# Fitting a helical minibinder to a cupin domain

A tryptophan sits on a β-strand of the target, a cupin type-2 domain-containing protein from unclassified Bacteroidota. Leucines and isoleucines accompany it in the binding site, and a 94-residue minibinder lays two helices across them. All structures and binding effects described here are computed, not measured.

Target sequence: MKIAGNIFNSSINQNDPSEVFDTLFDGSVKIERILSSGHTTPGGQWYDQPADEWVLLIQGSAKLLFAENEEVTLEAGDYIFIPAHQKHRVSYTSSEPSCIWLAIHGQLKNIFLQK

Starting binder sequence: QHHSLSSEELRELLEFIARIMKRAFLRRYARRIRRHHHHHHNRRRRRRLRRILRLFARAQRASDDNLFEEFQRFLRAIREFFRSEREEEEERVQ

Co-folded model of the target and the binder:
Amino acid sequence: MKIAGNIFNSSINQNDPSEVFDTLFDGSVKIERILSSGHTTPGGQWYDQPADEWVLLIQGSAKLLFAENEEVTLEAGDYIFIPAHQKHRVSYTSSEPSCIWLAIHGQLKNIFLQK
Amino acid sequence: QHHSLSSEELRELLEFIARIMKRAFLRRYARRIRRHHHHHHNRRRRRRLRRILRLFARAQRASDDNLFEEFQRFLRAIREFFRSEREEEEERVQ
């Protein structure tokens, strides 16, 4: 896979959504850049994905909420591995600075260790 | 859709992530040095810089067998740096 570009370039000044997805690569894994600024997962909604996700917060601060009211705070440089079908939602994203995320989806067990 | 990564694909993926994290680290490091250029604590920051750059170089030279381990060491050092900077800022406010 050959991926070029600057993760900090914002070509997205979209008018509206506080969360924007750019697909950087889609093949053996899917790689996305996510821009968010104050966005949270809409009330009552949970992500429940069929693939594993490794997500890295490059800029900003954020909170993820997992089932059983487990909350994880992420700051720049933090990453977390979310196994397939683990329900989660975004409960906070900073706006100054805004958040830049890198998310990788696929069969990722044994590729990324969090500790 | 998704299948096991080849060793070449895995190397390219990890190198891509490492470059992103190195860039993020250097941006933050430069901001910290600029803010604290009159403080004696910049010696600790320079020591951490050297360590992180060594770990980046090691990950780039790692064999396929050691690639993931060296990548994890590099990422851990960056996370420790970011955490340490936040703790120092909090103590300074105290």

Binder helix 1 covers that tryptophan, W54, along with target L56, L102 and I104. Helix 3 runs from target F112 toward E75, and the binder's N-terminal loop lies by target V29. Each trial mutates the reference, meaning the best binder so far, and is judged against it.

## Trial 1: E12M and F16V

The predicted outcome of E12M with F16V is a large loss of target engagement. In the reference, these helix 1 residues meet the target's N-terminus: E12 hydrogen-bonds to the backbone of M1, and F16 rests on I3 as well as L102. The mutant cannot be placed reliably, and neither mutation can be blamed alone. Both are dropped.

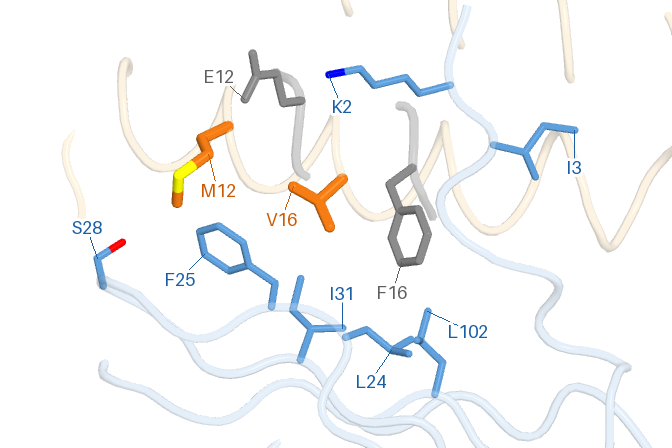
E12M and F16V near target I3, L24 and L102, with old side chains gray, new ones orange and target residues blue. These views use one predicted model apiece and draw its polar contacts as dashes; the text follows the consensus of the predictions, so the two can differ.

## Trial 2: I20V

I20V seems to enhance predicted affinity. On helix 1, isoleucine touches target I7, I58 and L102; valine, one carbon smaller, keeps I7 and I58. Binder F68 also gains target Q114. The shorter side chain may let the helix settle more comfortably, though the contacts do not establish this. I20V is carried forward.

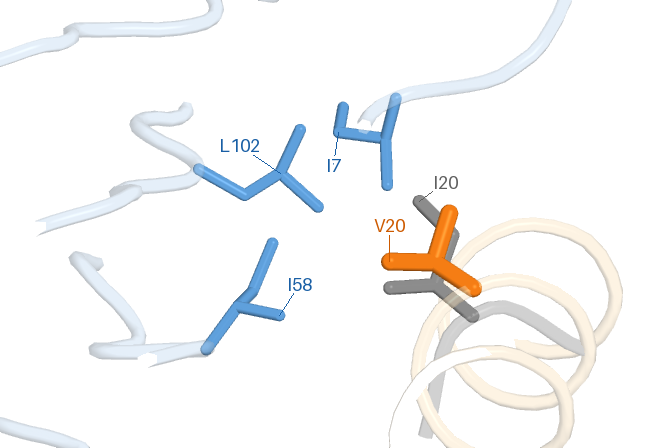
I20V beside target I7, I58 and L102.

## Trial 3: I17F

With I17F in place, modelled binding is far weaker than for the reference. Isoleucine projects from helix 1 onto target W54 and I104, whereas the mutant finds no dependable binding arrangement. The rigid ring is probably too bulky for this space. I17 stays.

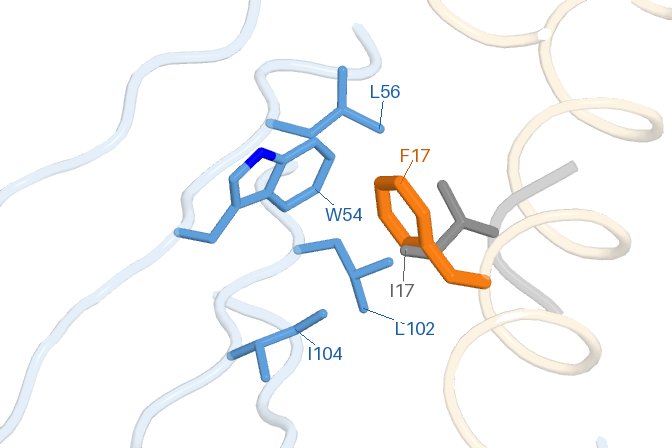
I17F among target W54, L56, L102 and I104.

## Trial 4: I17A

With I17A installed, the design is expected to prove a far inferior binder. Its placement is again uncertain, and a methyl group presumably cannot fill the space over target W54 and I104. Losses with both a larger and a smaller residue suggest a close match to isoleucine, which is retained.

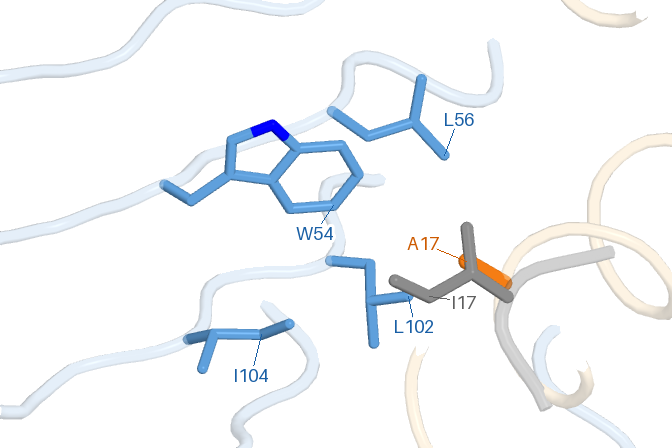
I17A facing target W54 and I104.

## Trial 5: H2Y

Computed binding of the target improves after H2Y. Histidine in the binder's N-terminal loop contacts target V29, K30 and G106. Tyrosine keeps these, adds A51 and H105, and makes a backbone hydrogen bond to target Q107. Its larger ring plausibly seats the loop more fully. H2Y joins I20V in the reference.

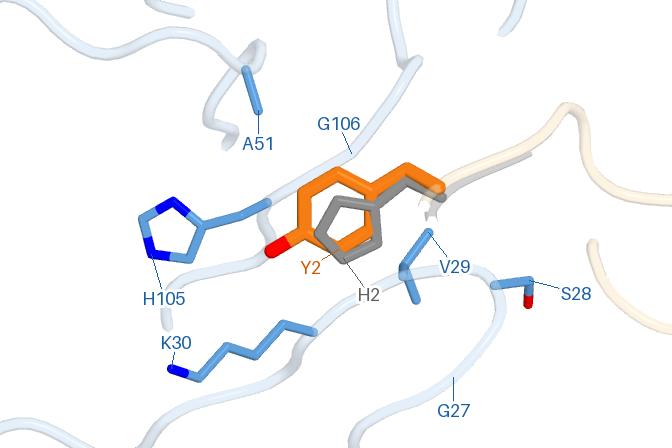
H2Y near target V29, K30, A51, H105 and G106.

## Trial 6: Q72K

The computed outcome of Q72K is essentially no change in engagement. Glutamine and lysine at this helix 3 position both merely graze target Y79, so the added charge apparently has little to act on. The reference keeps Q72.

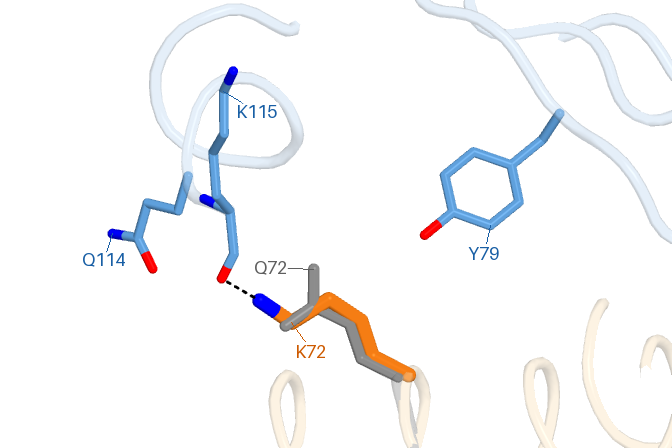
Q72K with target Y79, Q114 and K115.

## Trial 7: F16W

F16W seems to diminish modelled affinity. Tryptophan retains phenylalanine's contacts with target I3, L24 and L102 and also reaches I31, but binder I17 loses target I104. The larger ring may gain its contact at the expense of its neighbour's fit. F16 stays.

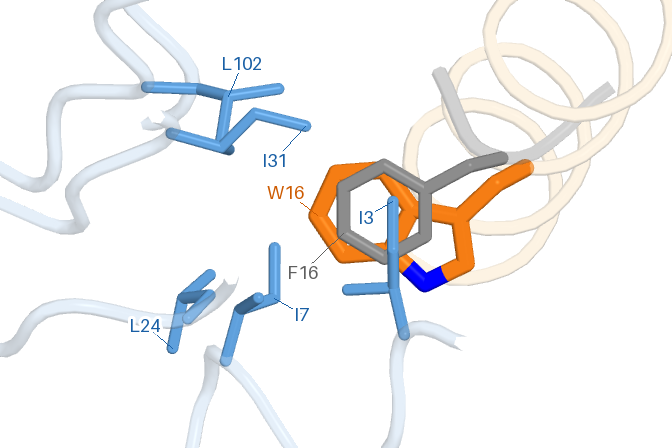
F16W among target I3, L24, I31 and L102.

## Trial 8: L13F

With L13F in place, predicted binding is much weaker than for the reference. Leucine on helix 1 nestles against target M1, I31 and I104. Phenylalanine exchanges M1 for target F112, and binder I17 again loses I104. Extra bulk appears to disturb the packing along this helix, and the mutation is discarded.

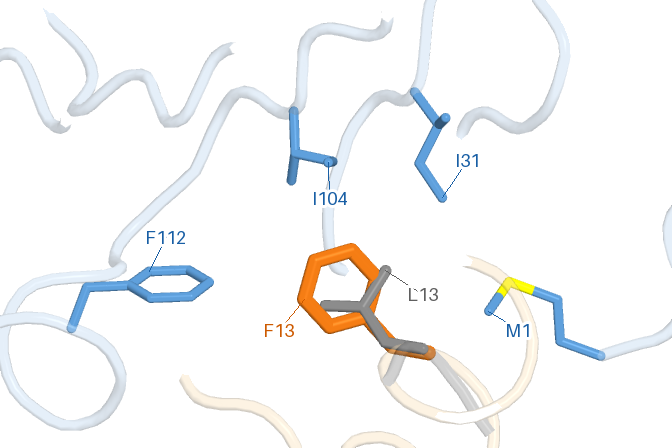
L13F with target M1, I31, I104 and F112.

## Trial 9: Y2F

With Y2F installed, the design is predicted to be a roughly equivalent binder. Phenylalanine reproduces tyrosine's contacts, including the backbone hydrogen bond to target Q107, while binder F68 picks up target I111. The hydroxyl therefore looks dispensable. With no clear gain, the reference keeps Y2.

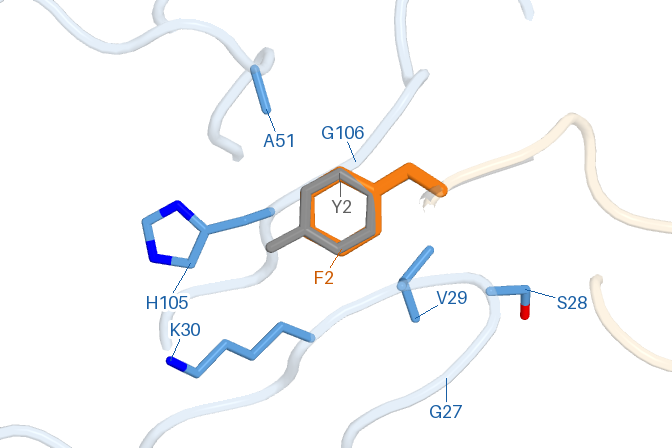
Y2F beside target V29, K30, A51 and H105.

## Trial 10: F68D and R86K

Modelled binding deteriorates sharply after F68D and R86K, both on helix 3. Phenylalanine lies against target F112, whereas aspartate only brushes target N110. Lysine preserves arginine's salt bridge to target E75. Contacts also shift elsewhere: binder F71 gains target I111, for example, while binder I17 loses target I104.

Replacing a hydrophobic contact with a charge is a plausible cause, but the trial does not separate the mutations. The pair is dropped.

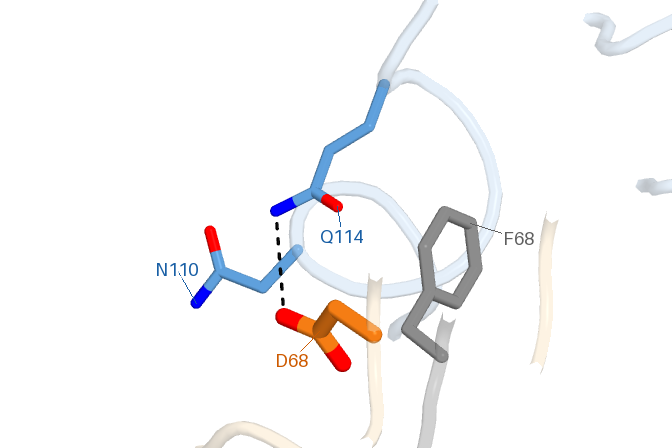
F68D near target N110 and Q114, with the old binder laid onto the new pose.

## Trial 11: L13V and F16W

The outcome of L13V with F16W is a large predicted loss. Valine keeps only target M1, giving up I31 and I104. Tryptophan adds I31 and a hydrogen bond to the backbone of target I3, while binder V20 and R23 lose their packing on target I58 and F8, respectively. F16W alone costs less, suggesting that shortening residue 13 does further harm. Neither is kept.

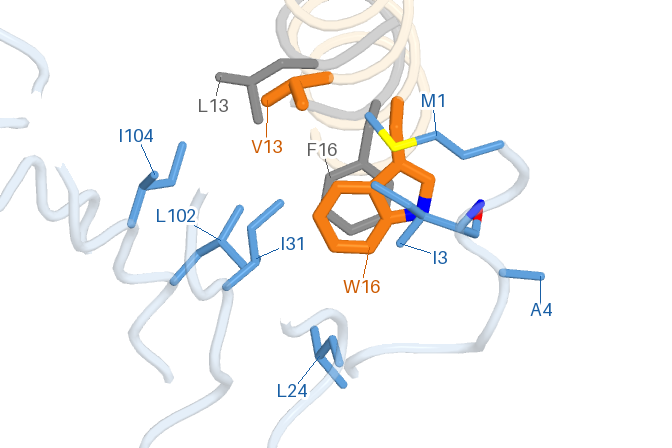
L13V and F16W among target M1, I3, I31, L102 and I104.

## Trial 12: Y2Q

Y2Q appears to lower computed affinity. Tyrosine's broad contact with target V29, K30, A51, H105 and G106 disappears, leaving glutamine skimming Q107. Binder H3 also loses its backbone hydrogen bond to target S28. A flexible polar chain seems a poor substitute for the ring, and Y2 stays.

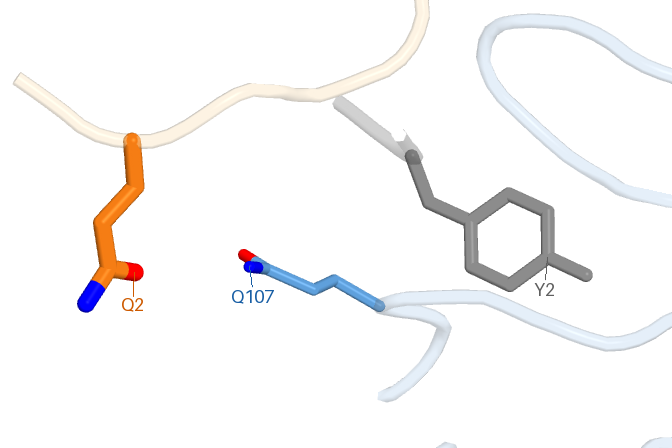
Y2Q near target Q107, with the old binder superimposed on the new pose.

## Trial 13: R86Y

With R86Y in place, predicted binding is about the same as for the reference. Arginine's salt bridge to target E75 is lost, and tyrosine makes no lasting target contact. The ion pair may contribute little, as is common where water competes for charges. The reference is unchanged.

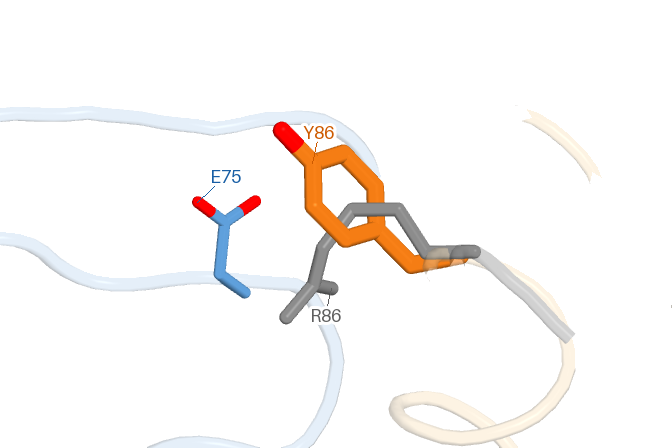
R86Y with target E75.

## Trial 14: L75M and R86K

With L75M and R86K installed, the design is expected to prove a superior binder. On helix 3, leucine touches target Y79, while methionine reaches both Y79 and L56. Lysine maintains the salt bridge to target E75. Binder M21 gains target I58, although binder H3 loses its backbone hydrogen bond to target S28.

Methionine's flexible reach may improve the hydrophobic fit, but neither mutation is tested alone. Both enter the reference.

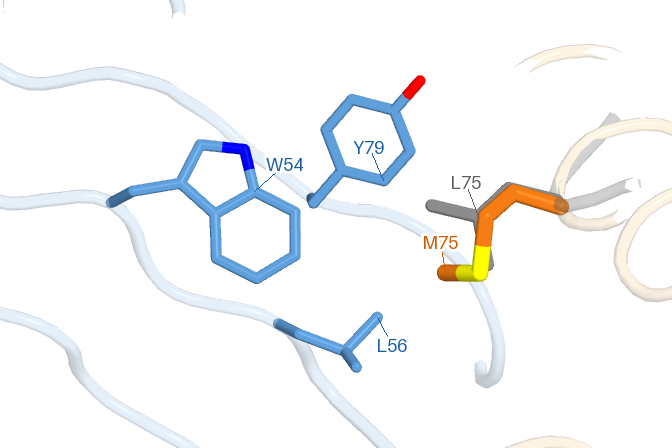
L75M beside target W54, L56 and Y79.

## Trial 15: R79H

Computed binding deteriorates greatly after R79H. Arginine on helix 3 lies over target G77 and forms a salt bridge with D78. Histidine touches and hydrogen-bonds to D78 but loses G77 and the ion pair, and binder M21 lets go of target I58. Shorter and mostly neutral, histidine probably lacks the reach and charge suited to this spot. R79 stays.

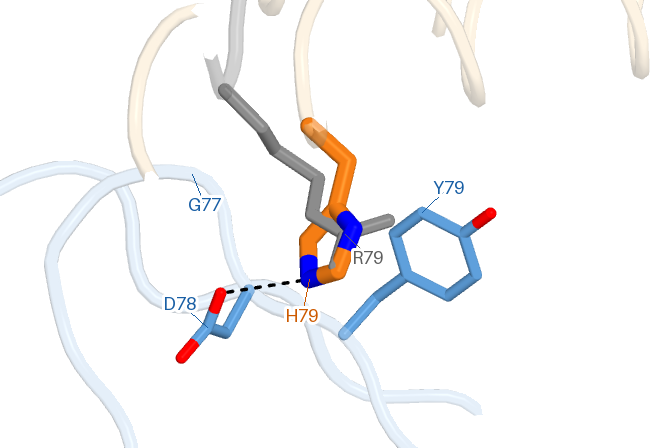
R79H with target G77, D78 and Y79.

## Trial 16: L5P and R27Y

The modelled outcome of L5P with R27Y is a loss of engagement. In the N-terminal loop, proline keeps leucine's contacts with target V29 and I111 but not S28, although binder H3 regains its backbone bond to S28. On helix 1, arginine leans on target F8, whereas tyrosine finds no consistent partner. Either mutation could be responsible, and both are dropped.

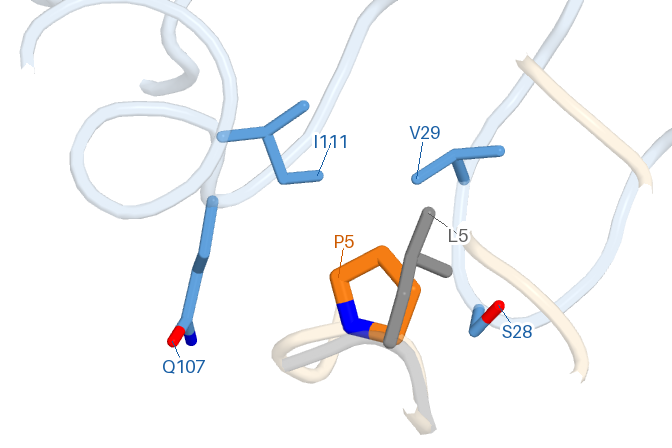
L5P near target S28, V29, Q107 and I111.

## The design with H2Y, I20V, L75M and R86K

The best design overall comes from trial 14. It is predicted to bind far better than the starting binder, through a confidently modelled interface.

Final binder sequence: QYHSLSSEELRELLEFIARVMKRAFLRRYARRIRRHHHHHHNRRRRRRLRRILRLFARAQRASDDNLFEEFQRFMRAIREFFRSEKEEEEERVQ

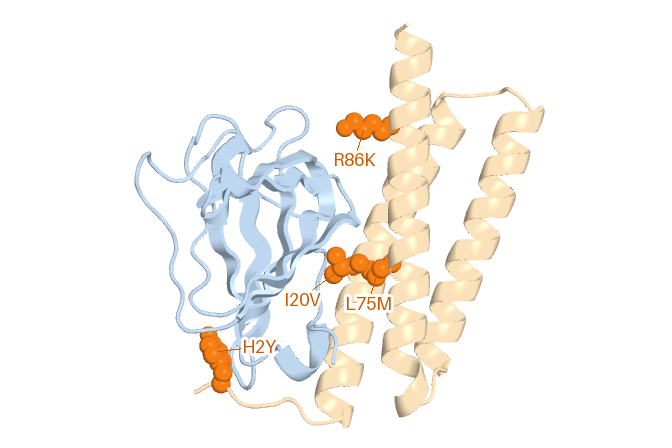
The final complex, with the target pale blue, the binder pale orange and the side chains from H2Y, I20V, L75M and R86K as orange spheres.

## What this target wants from a binder

The predictions favor closely fitted hydrophobic side chains along binder helix 1: isoleucine at 17 over target W54 and I104, leucine at 13 against target I31, phenylalanine at 16 by target I3 and L102, and the smaller valine at 20.

Around this core, they favor tyrosine or phenylalanine at binder position 2, and arginine at 79 to pair with target D78. Methionine at 75 with lysine at 86 is favored as a combination. Phenylalanine at 68, against target F112, looks worth preserving, though that evidence comes from a double mutation. Binder positions 72 and 86 tolerate the single substitutions tried.

The predictions argue against enlarging binder residues 13, 16 or 17, shrinking 17 and probably 13, or placing glutamine at 2 or histidine at 79. On this surface, a larger side chain that gains a contact while displacing a neighbour is predicted to be a poor trade.